Side-chain swaps in a minibinder against a Peptostreptococcus DUF1492 protein

The surface this binder covered, on a DUF1492 domain-containing protein from Peptostreptococcus, was mostly helical: a long strip of leucines and isoleucines edged with polar residues, beside a patch rich in lysine and arginine. The 73-residue minibinder laid two helices along the strip and an acidic loop across the patch.

Target sequence: MDKKMVKANLQRVYLIKKNIKTLEEQLMEIDTKIKGGAITYSEKVQTSGLGSTESLMCKAVDLQYKINSIISEKLKLIDEIVGNIYKINDNTLEIILKMRYIDCYNWEKIAEKTGYTIRQVHRLHNRALEKYSHIIEF

Starting binder: NQIEFLKGMIAILKAMIRNLQGTDDSDDFLSEDDDDEDDVEVFAEANYEMNKPLIEPLQDFISDIEAEIAKQQ

Modelled complex:
């Protein structure tokens, strides 16, 4: 697997975390409107014959379950990637990959936190990608 | 009124679809790589594939809400 595909595999974590955060925020917004709207509808809809609004609320709940199911699938994928990083069994290389792809630090921050030069961080990163590629080979 | 509530729901759902179809935030993290700029296209495609299963259910729900608005007008 070439270096580009290995990096893409790892960089999925950043995209997944960003998507999960956005989905969770939007789920909370939808949930707030459903609960606030359901109270308002209950007061206004106590007249007979308005079951269609209740049907929409049920569909909203079904949608929330679907979104949560997708979030769970995305979290499982992150767990798989983290597990693969730990299969490297080289603490230094694992730390570099974790800081870059799980913690999403920029290269300067990784150098600061590890005490390595930026050049050494990039060298370790290239080596870590090589090790990781052998773990995820398909 | 009830129509304004339903339109508010549509607005939230459309914003969700837009976020799932693309990232409009700055991607300094992704653009910081020193080796390969081609990764940007691979990430966009992979991101869409992960989000794709939510888009149709969201669009279907928007359509259901639009139909309810039409019934009440």
């Amino acid at each position: 697997m070439d270096k580009k595909m290995v990096k893409a595999n790892l960089q999925r974590v950043y995209l997944i975390k960003k998507n999960i955060k956005t989905l969770e925020e939007q789920l909370m917004e939808i949930d707030t409107k459903i609960k606030g709207g359901a109270i308002t509808y209950s007061e206004k809809v106590q007249t007979s014959g308005l079951g269609s609004t209740e049907s929409l609320m049920c569909k909203a709940v079904d949608l929330q379950y679907k979104i949560n199911s997708i979030i769970s699938e995305k979290l499982k994928l992150i767990d798989e990637i983290v597990g693969n990083i730990y299969k490297i069994n080289d603490n230094t290389l694992e730390i570099i990959l974790k800081m870059r792809y799980i913690d999403c630090y920029n290269w300067e921050k990784i150098a600061e936190k590890t005490g390595y030069t930026i050049r050494q961080v990039h060298r370790l990163h290239n080596r870590a990608l090589e090790k990781y590629s052998h773990i995820i080979e398909f | 009124n009830q129509i304004e509530f339903l339109k508010g729901m549509i607005a939230i759902l459309k914003a969700m679809i837009r976020n799932l179809q693309g990232t409009d935030d700055s991607d300094d993290f992704l653009s910081e790589d020193d080796d390969d700029e081609d990764d940007v296209e691979v990430f966009a495609e992979a991101n869409y594939e992960m989000n794709k299963p939510l888009i149709e259910p969201l669009q279907d729900f928007i359509s259901d809400i639009e139909a309810e608005i039409a019934k009440q007008q």

All structures and effects on binding here came from a prediction model, so they are presumably sensible estimates, but none was measured. Swaps name binder residues, and the partners they touch belong to the target. Each variant was compared with the parent, the best design so far, and its swaps were carried forward only where stated.

The first variant combined I12P and F29Y. In the first helix, I12 lay against target E29, I30 and K33; in the loop, F29 rested on Y14, R100 and C104. The pair was predicted to stabilize the complex, and this became the parent. P12 sat against Q26, E29 and I30, while Y29 added a hydrogen bond to the R100 backbone. Proline usually strains a helix, but new contacts by its neighbors suggested a favorable reseating. Either swap could have contributed.

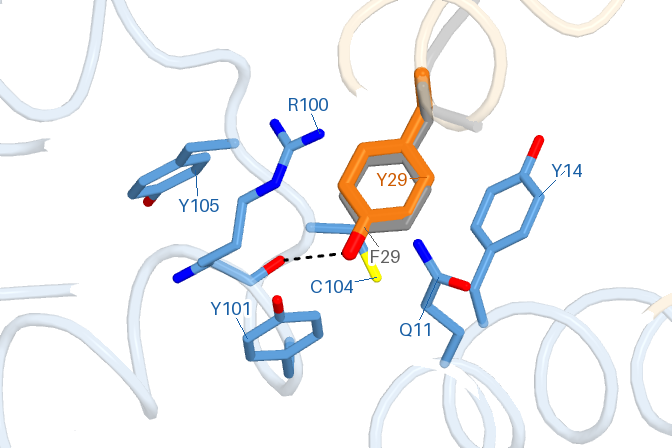
F29Y, with the old side chain gray, the new one orange, and target residues including Y14, R100 and C104 blue. The close-ups each come from a single predicted structure, whose polar contacts are dashed; the text counts only contacts that most of the models share.

Next came L13E and D25E. L13 touched target I30, and D25 formed a salt bridge with K18. The modelled interaction got much weaker. E13 remained against I30, while E25 had no lasting partner. Pressing a charge onto a hydrophobic surface was probably costly, and the lost bridge may have added to it.

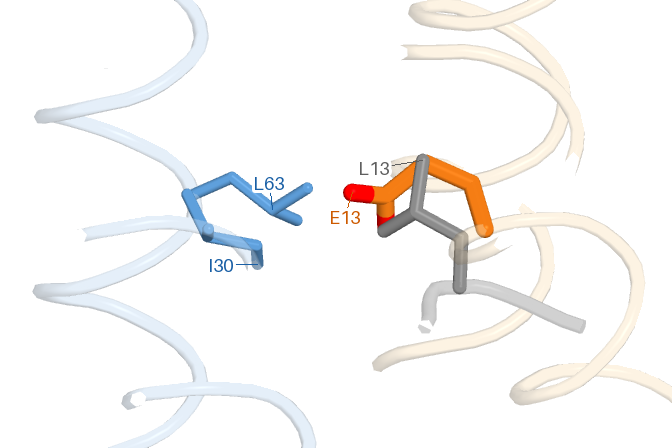
L13E beside target I30 and L63.

N51S and E68S shortened two residues of the second helix: N51 hydrogen-bonded to target N19 and K74, and E68 bonded to S52 and leaned on L56. The swaps were predicted to be harmless. Both serines only grazed the target, suggesting that those hydrogen bonds contributed little.

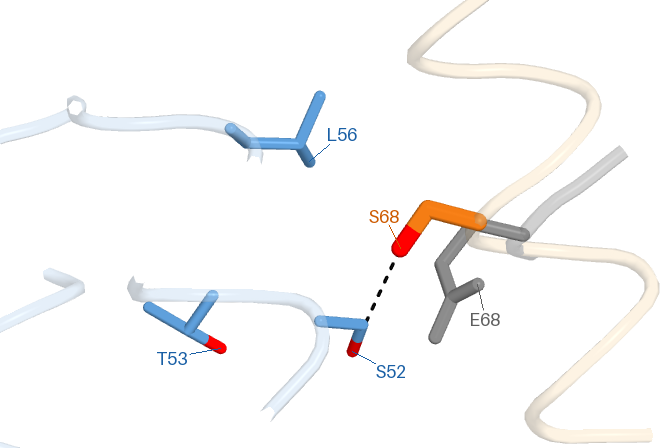
E68S with target S52, T53 and L56.

L20Q was paired with D33E. L20 covered target N19 and L23, while D33 bridged to R100 and hydrogen-bonded to Q11 and W107. This variant was expected to reduce affinity. Q20 made scant contact, and E33 paired with K7 and R100 but gave up both hydrogen bonds. Poorer nonpolar cover of L23 was a plausible cause, though the loop swap could share the blame.

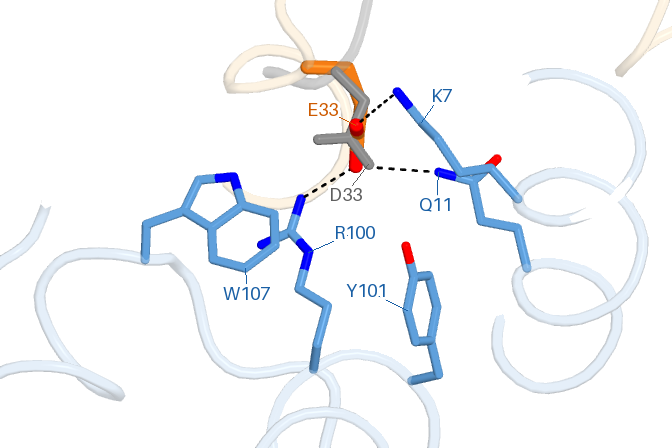
D33E among target K7, Q11, R100 and W107.

M9F and E68Y introduced rings where M9 brushed target I30, K33, M57 and A60, and where E68 met S52 and L56. Predicted binding hardly moved. F9 fitted against I30, K33, I34 and M57, and Y68 hydrogen-bonded to T53. Binder Q72 lost its own bond to T53, so gains and losses may have cancelled.

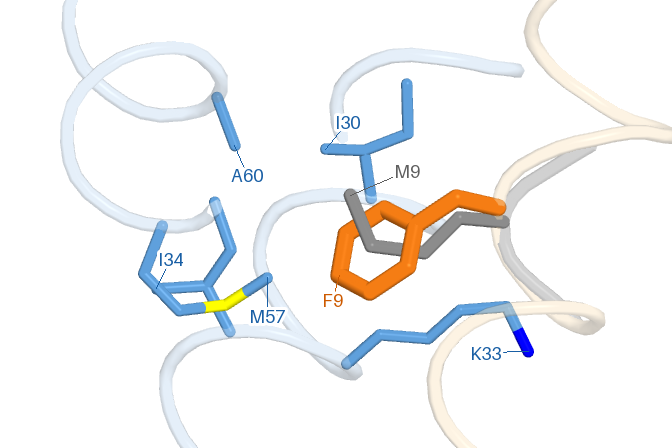
M9F with target I30, K33, I34 and M57.

G8A and D36N replaced a glycine that skimmed target K33 and an aspartate paired with K4. The modelled interaction stayed about as strong. A8 gained contact with K33 and N36 lost the salt bridge; perhaps both effects were small.

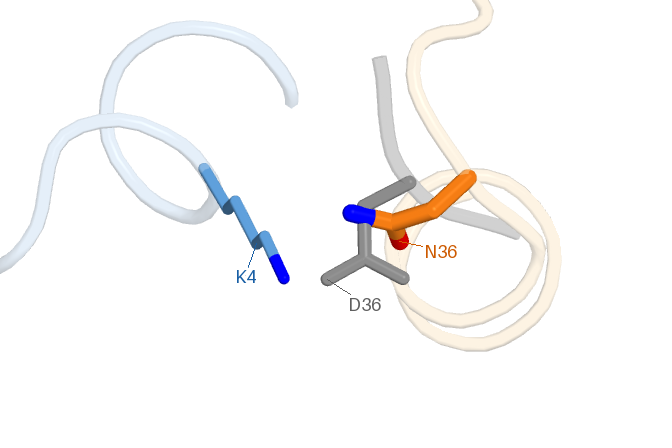
D36N beside target K4.

Y29F and E32D both lay in the loop, where Y29 bonded to the target's R100 backbone and E32 bridged to R100 while touching N106 and W107. Expected affinity was essentially unchanged. F29 kept the ring contacts, and D32 turned to K7. The tyrosine hydroxyl thus looked dispensable, hinting that binder P12 mattered more in the first variant.

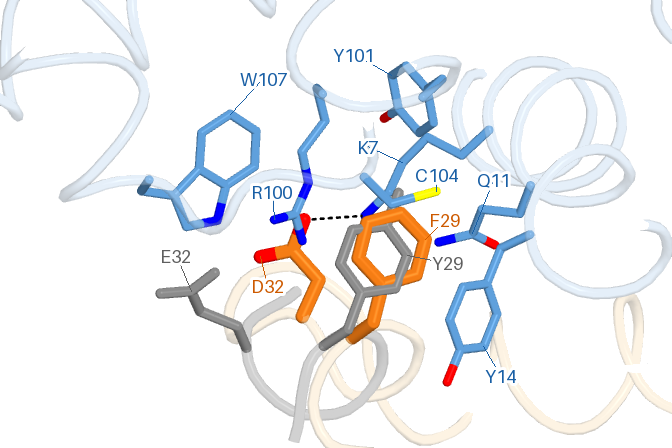
Y29F and E32D with target K7, Y14, R100 and W107.

A15L and K71P altered an alanine against target Q26 and a lysine that scarcely reached S52. They were predicted to be neutral. L15 still met Q26, and P71 made no stable contact. The larger side chain found no new partner, and a proline so near the chain's end probably disturbed little.

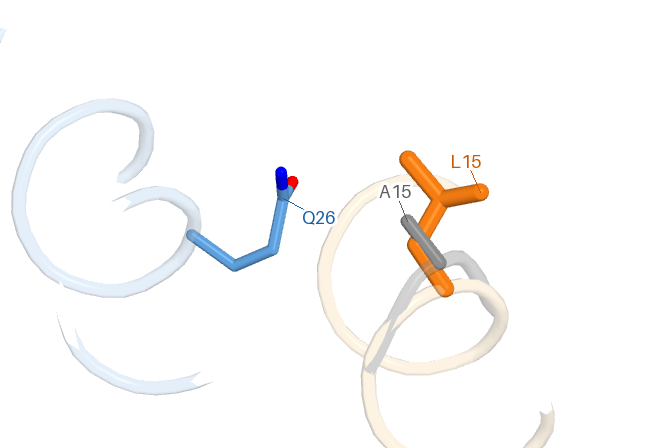
A15L beside target Q26.

F43L and P53I followed in the second helix, where F43 lay on target Q11 and L15 and P53 only grazed K66. They were predicted to boost binding, and both were kept. L43 reached A8 as well as the old partners, and I53 settled on I70. Extra hydrophobic contact and removal of a mid-helix proline were both plausible reasons, though the swaps were not separated.

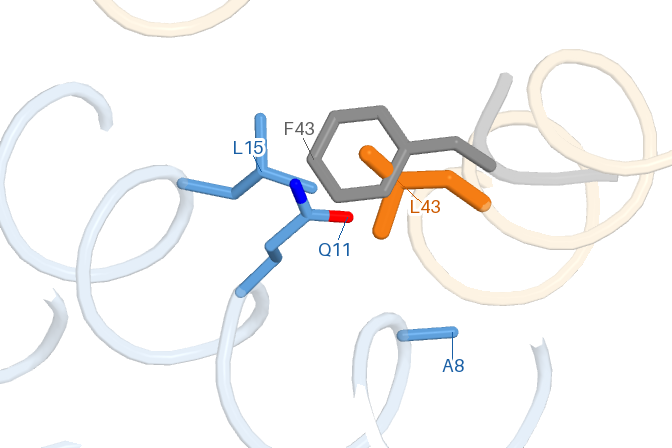
F43L with target A8, Q11 and L15.

E32D and D64E changed the lengths of two acids, paired with target R100 and K59 respectively. The complex was predicted to be about as stable as before. Both salt bridges survived, presumably because the long basic side chains could adjust.

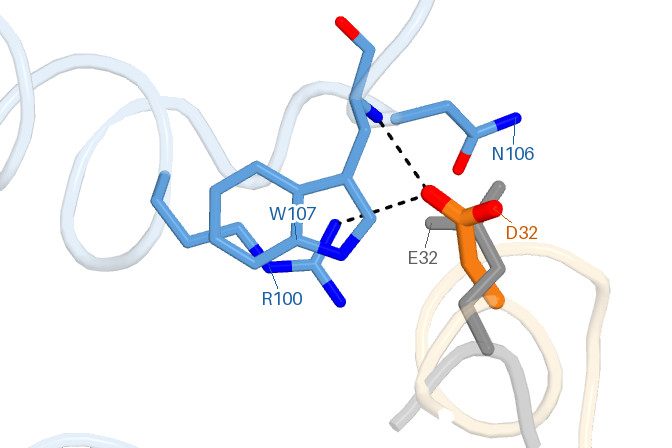
E32D with target R100, N106 and W107.

The next variant carried F5L and A46I. F5 rested on target K33, G37 and M57, whereas A46, in the second helix, had no consistent partner. The pair was expected to enhance affinity and entered the parent. L5 retained K33 and M57, and I46 reached A8, R12 and L15, probably filling space that alanine left empty. The loop also rearranged its contacts, so the gain could not be assigned to one residue.

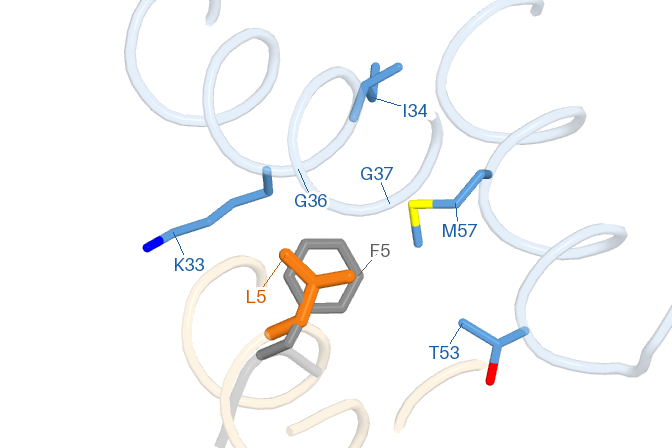
F5L with target K33, G37 and M57.

N19E came with D36P. Binder N19 hydrogen-bonded to target N19, T22 and the K18 backbone, while D36 now engaged K7 and W107. The modelled interaction was neither stronger nor weaker. E19 gained a salt bridge to K18, and P36 let go of the target. Binder D33 and D35 formed new bridges, apparently compensating.

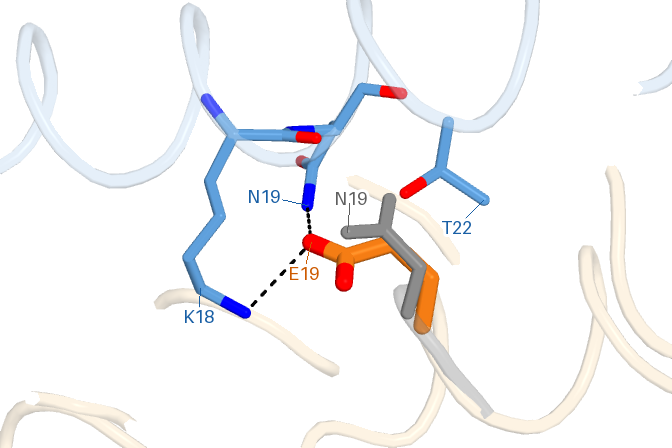
N19E with target K18, N19 and T22.

A15T, at the alanine facing target Q26, was also tried with D36P, again removing the partner of K7 and W107. This too was predicted to be harmless. T15 stayed on Q26, P36 was disengaged, and binder D33 picked up R100, another sign that the loop's acids could stand in for one another.

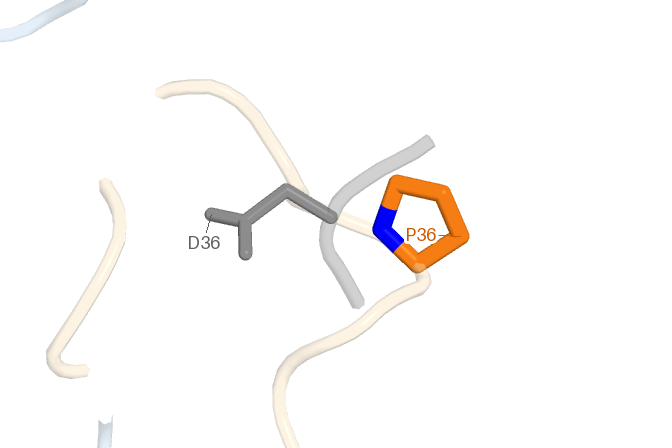
D36P, with the old binder laid onto the new pose and no target residue near enough to draw.

M9S and L13A trimmed the first helix, where M9 now lay against target I30, K33 and M57, and L13 against I30. The variant was predicted to diminish binding. Both small side chains made only glancing contact, probably leaving I30 poorly covered. Together with L13E, this suggested a need for nonpolar bulk there.

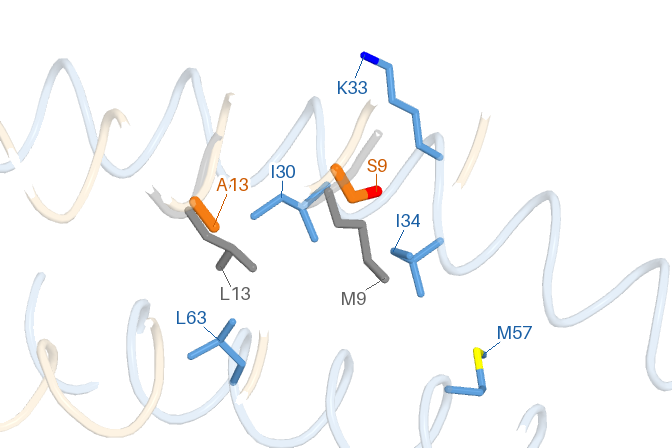
M9S and L13A with target I30, K33 and M57.

A15G and E37Y changed the alanine on target Q26 and a loop glutamate whose backbone bonded to K7. They were predicted to destabilize the complex. G15 left Q26 and merely brushed T22, and Y37 found no firm contact. Since leucine and threonine had been tolerated at binder position 15, glycine may have removed needed contact or loosened the helix, although losing a loop acid could also have mattered.

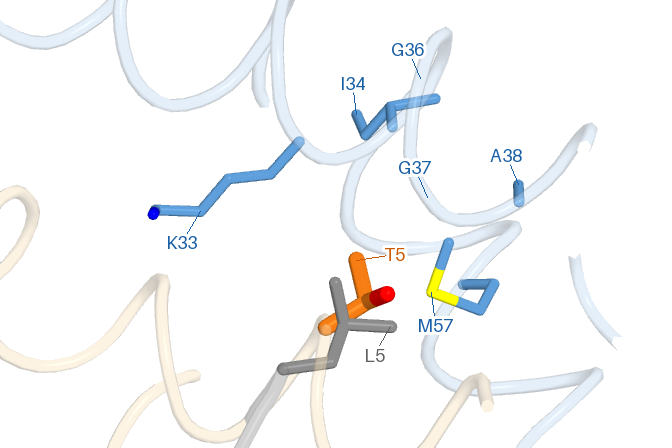
A15G beside target Q26.

L5T was combined with D36P; L5 touched target K33 and M57, and D36 held K7 and W107. Expected affinity remained similar. T5 kept both partners while P36 again had none, so binder position 5 apparently did not require a large side chain.

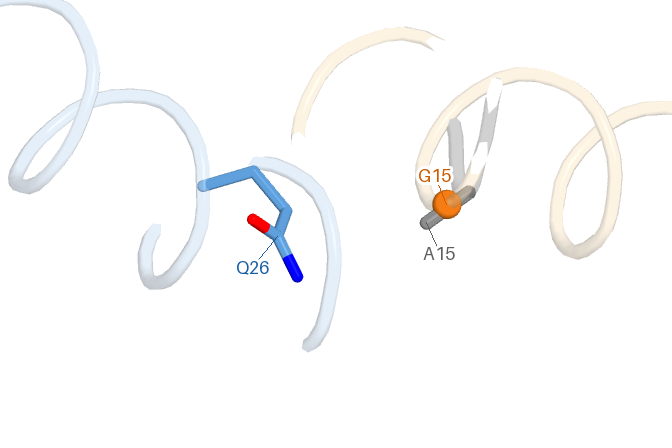
L5T with target K33 and M57.

P12A and E68Y replaced the proline against target Q26, E29 and I30 and the glutamate against S52 and L56. The pair was predicted to be harmful. A12 lost I30 and hardly reached the other two, Y68 touched only L56, and binder Q2 came away from T53. Because E68Y had appeared in a neutral variant, loss of the proline was the likelier cause, though the parent and accompanying swap differed.

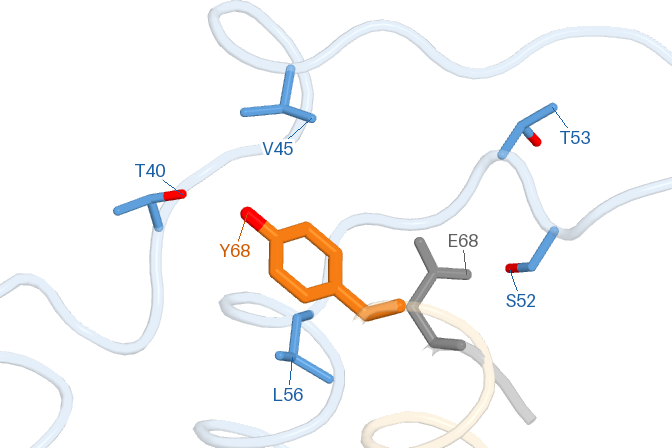
E68Y with target S52, T53 and L56.

The best design therefore carried F5L, I12P, F29Y, F43L, A46I and P53I. It was predicted to bind far better than the starting design, with a confidently modelled interface.

Final binder: NQIELLKGMIAPLKAMIRNLQGTDDSDDYLSEDDDDEDDVEVLAEINYEMNKILIEPLQDFISDIEAEIAKQQ

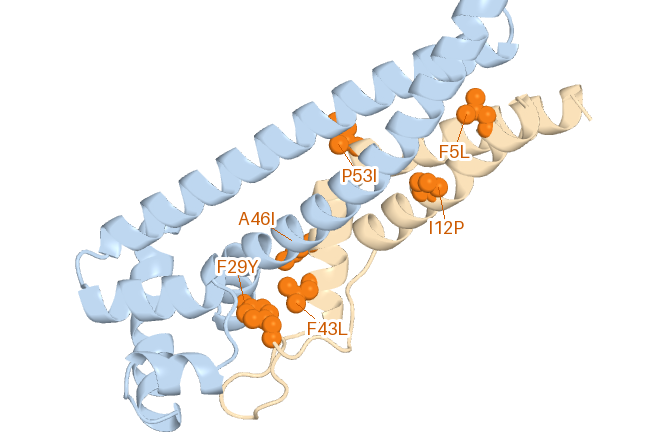
The final complex, with the target pale blue, the binder pale orange, and side chains that differ from the start as orange spheres.

Against this target, the predictions favored continuous nonpolar cover from both helices. On the first, that meant bulky hydrophobic residues at binder positions 9 and 13 and proline at 12 around target I30, with binder M16 and L20 over target L23. On the second, it meant aliphatic residues at 43 and 46 near target L15, and isoleucine at 53 against target I70. Binder M50, L54, L58 and F61 completed that face but, like M16, were never varied.

In the loop, the favored designs kept an aromatic ring at 29 against target Y14, R100 and C104, and several acids near target K4, K7 and R100, with individual salt bridges largely interchangeable. Binder positions 5, 36, 51 and 68 appeared tolerant. The changes to avoid, each seen only alongside a second swap, were charge at 13, a polar residue at 20, small side chains at 9, 12 or 13, and glycine at 15, with D25E, D33E and E37Y also under suspicion.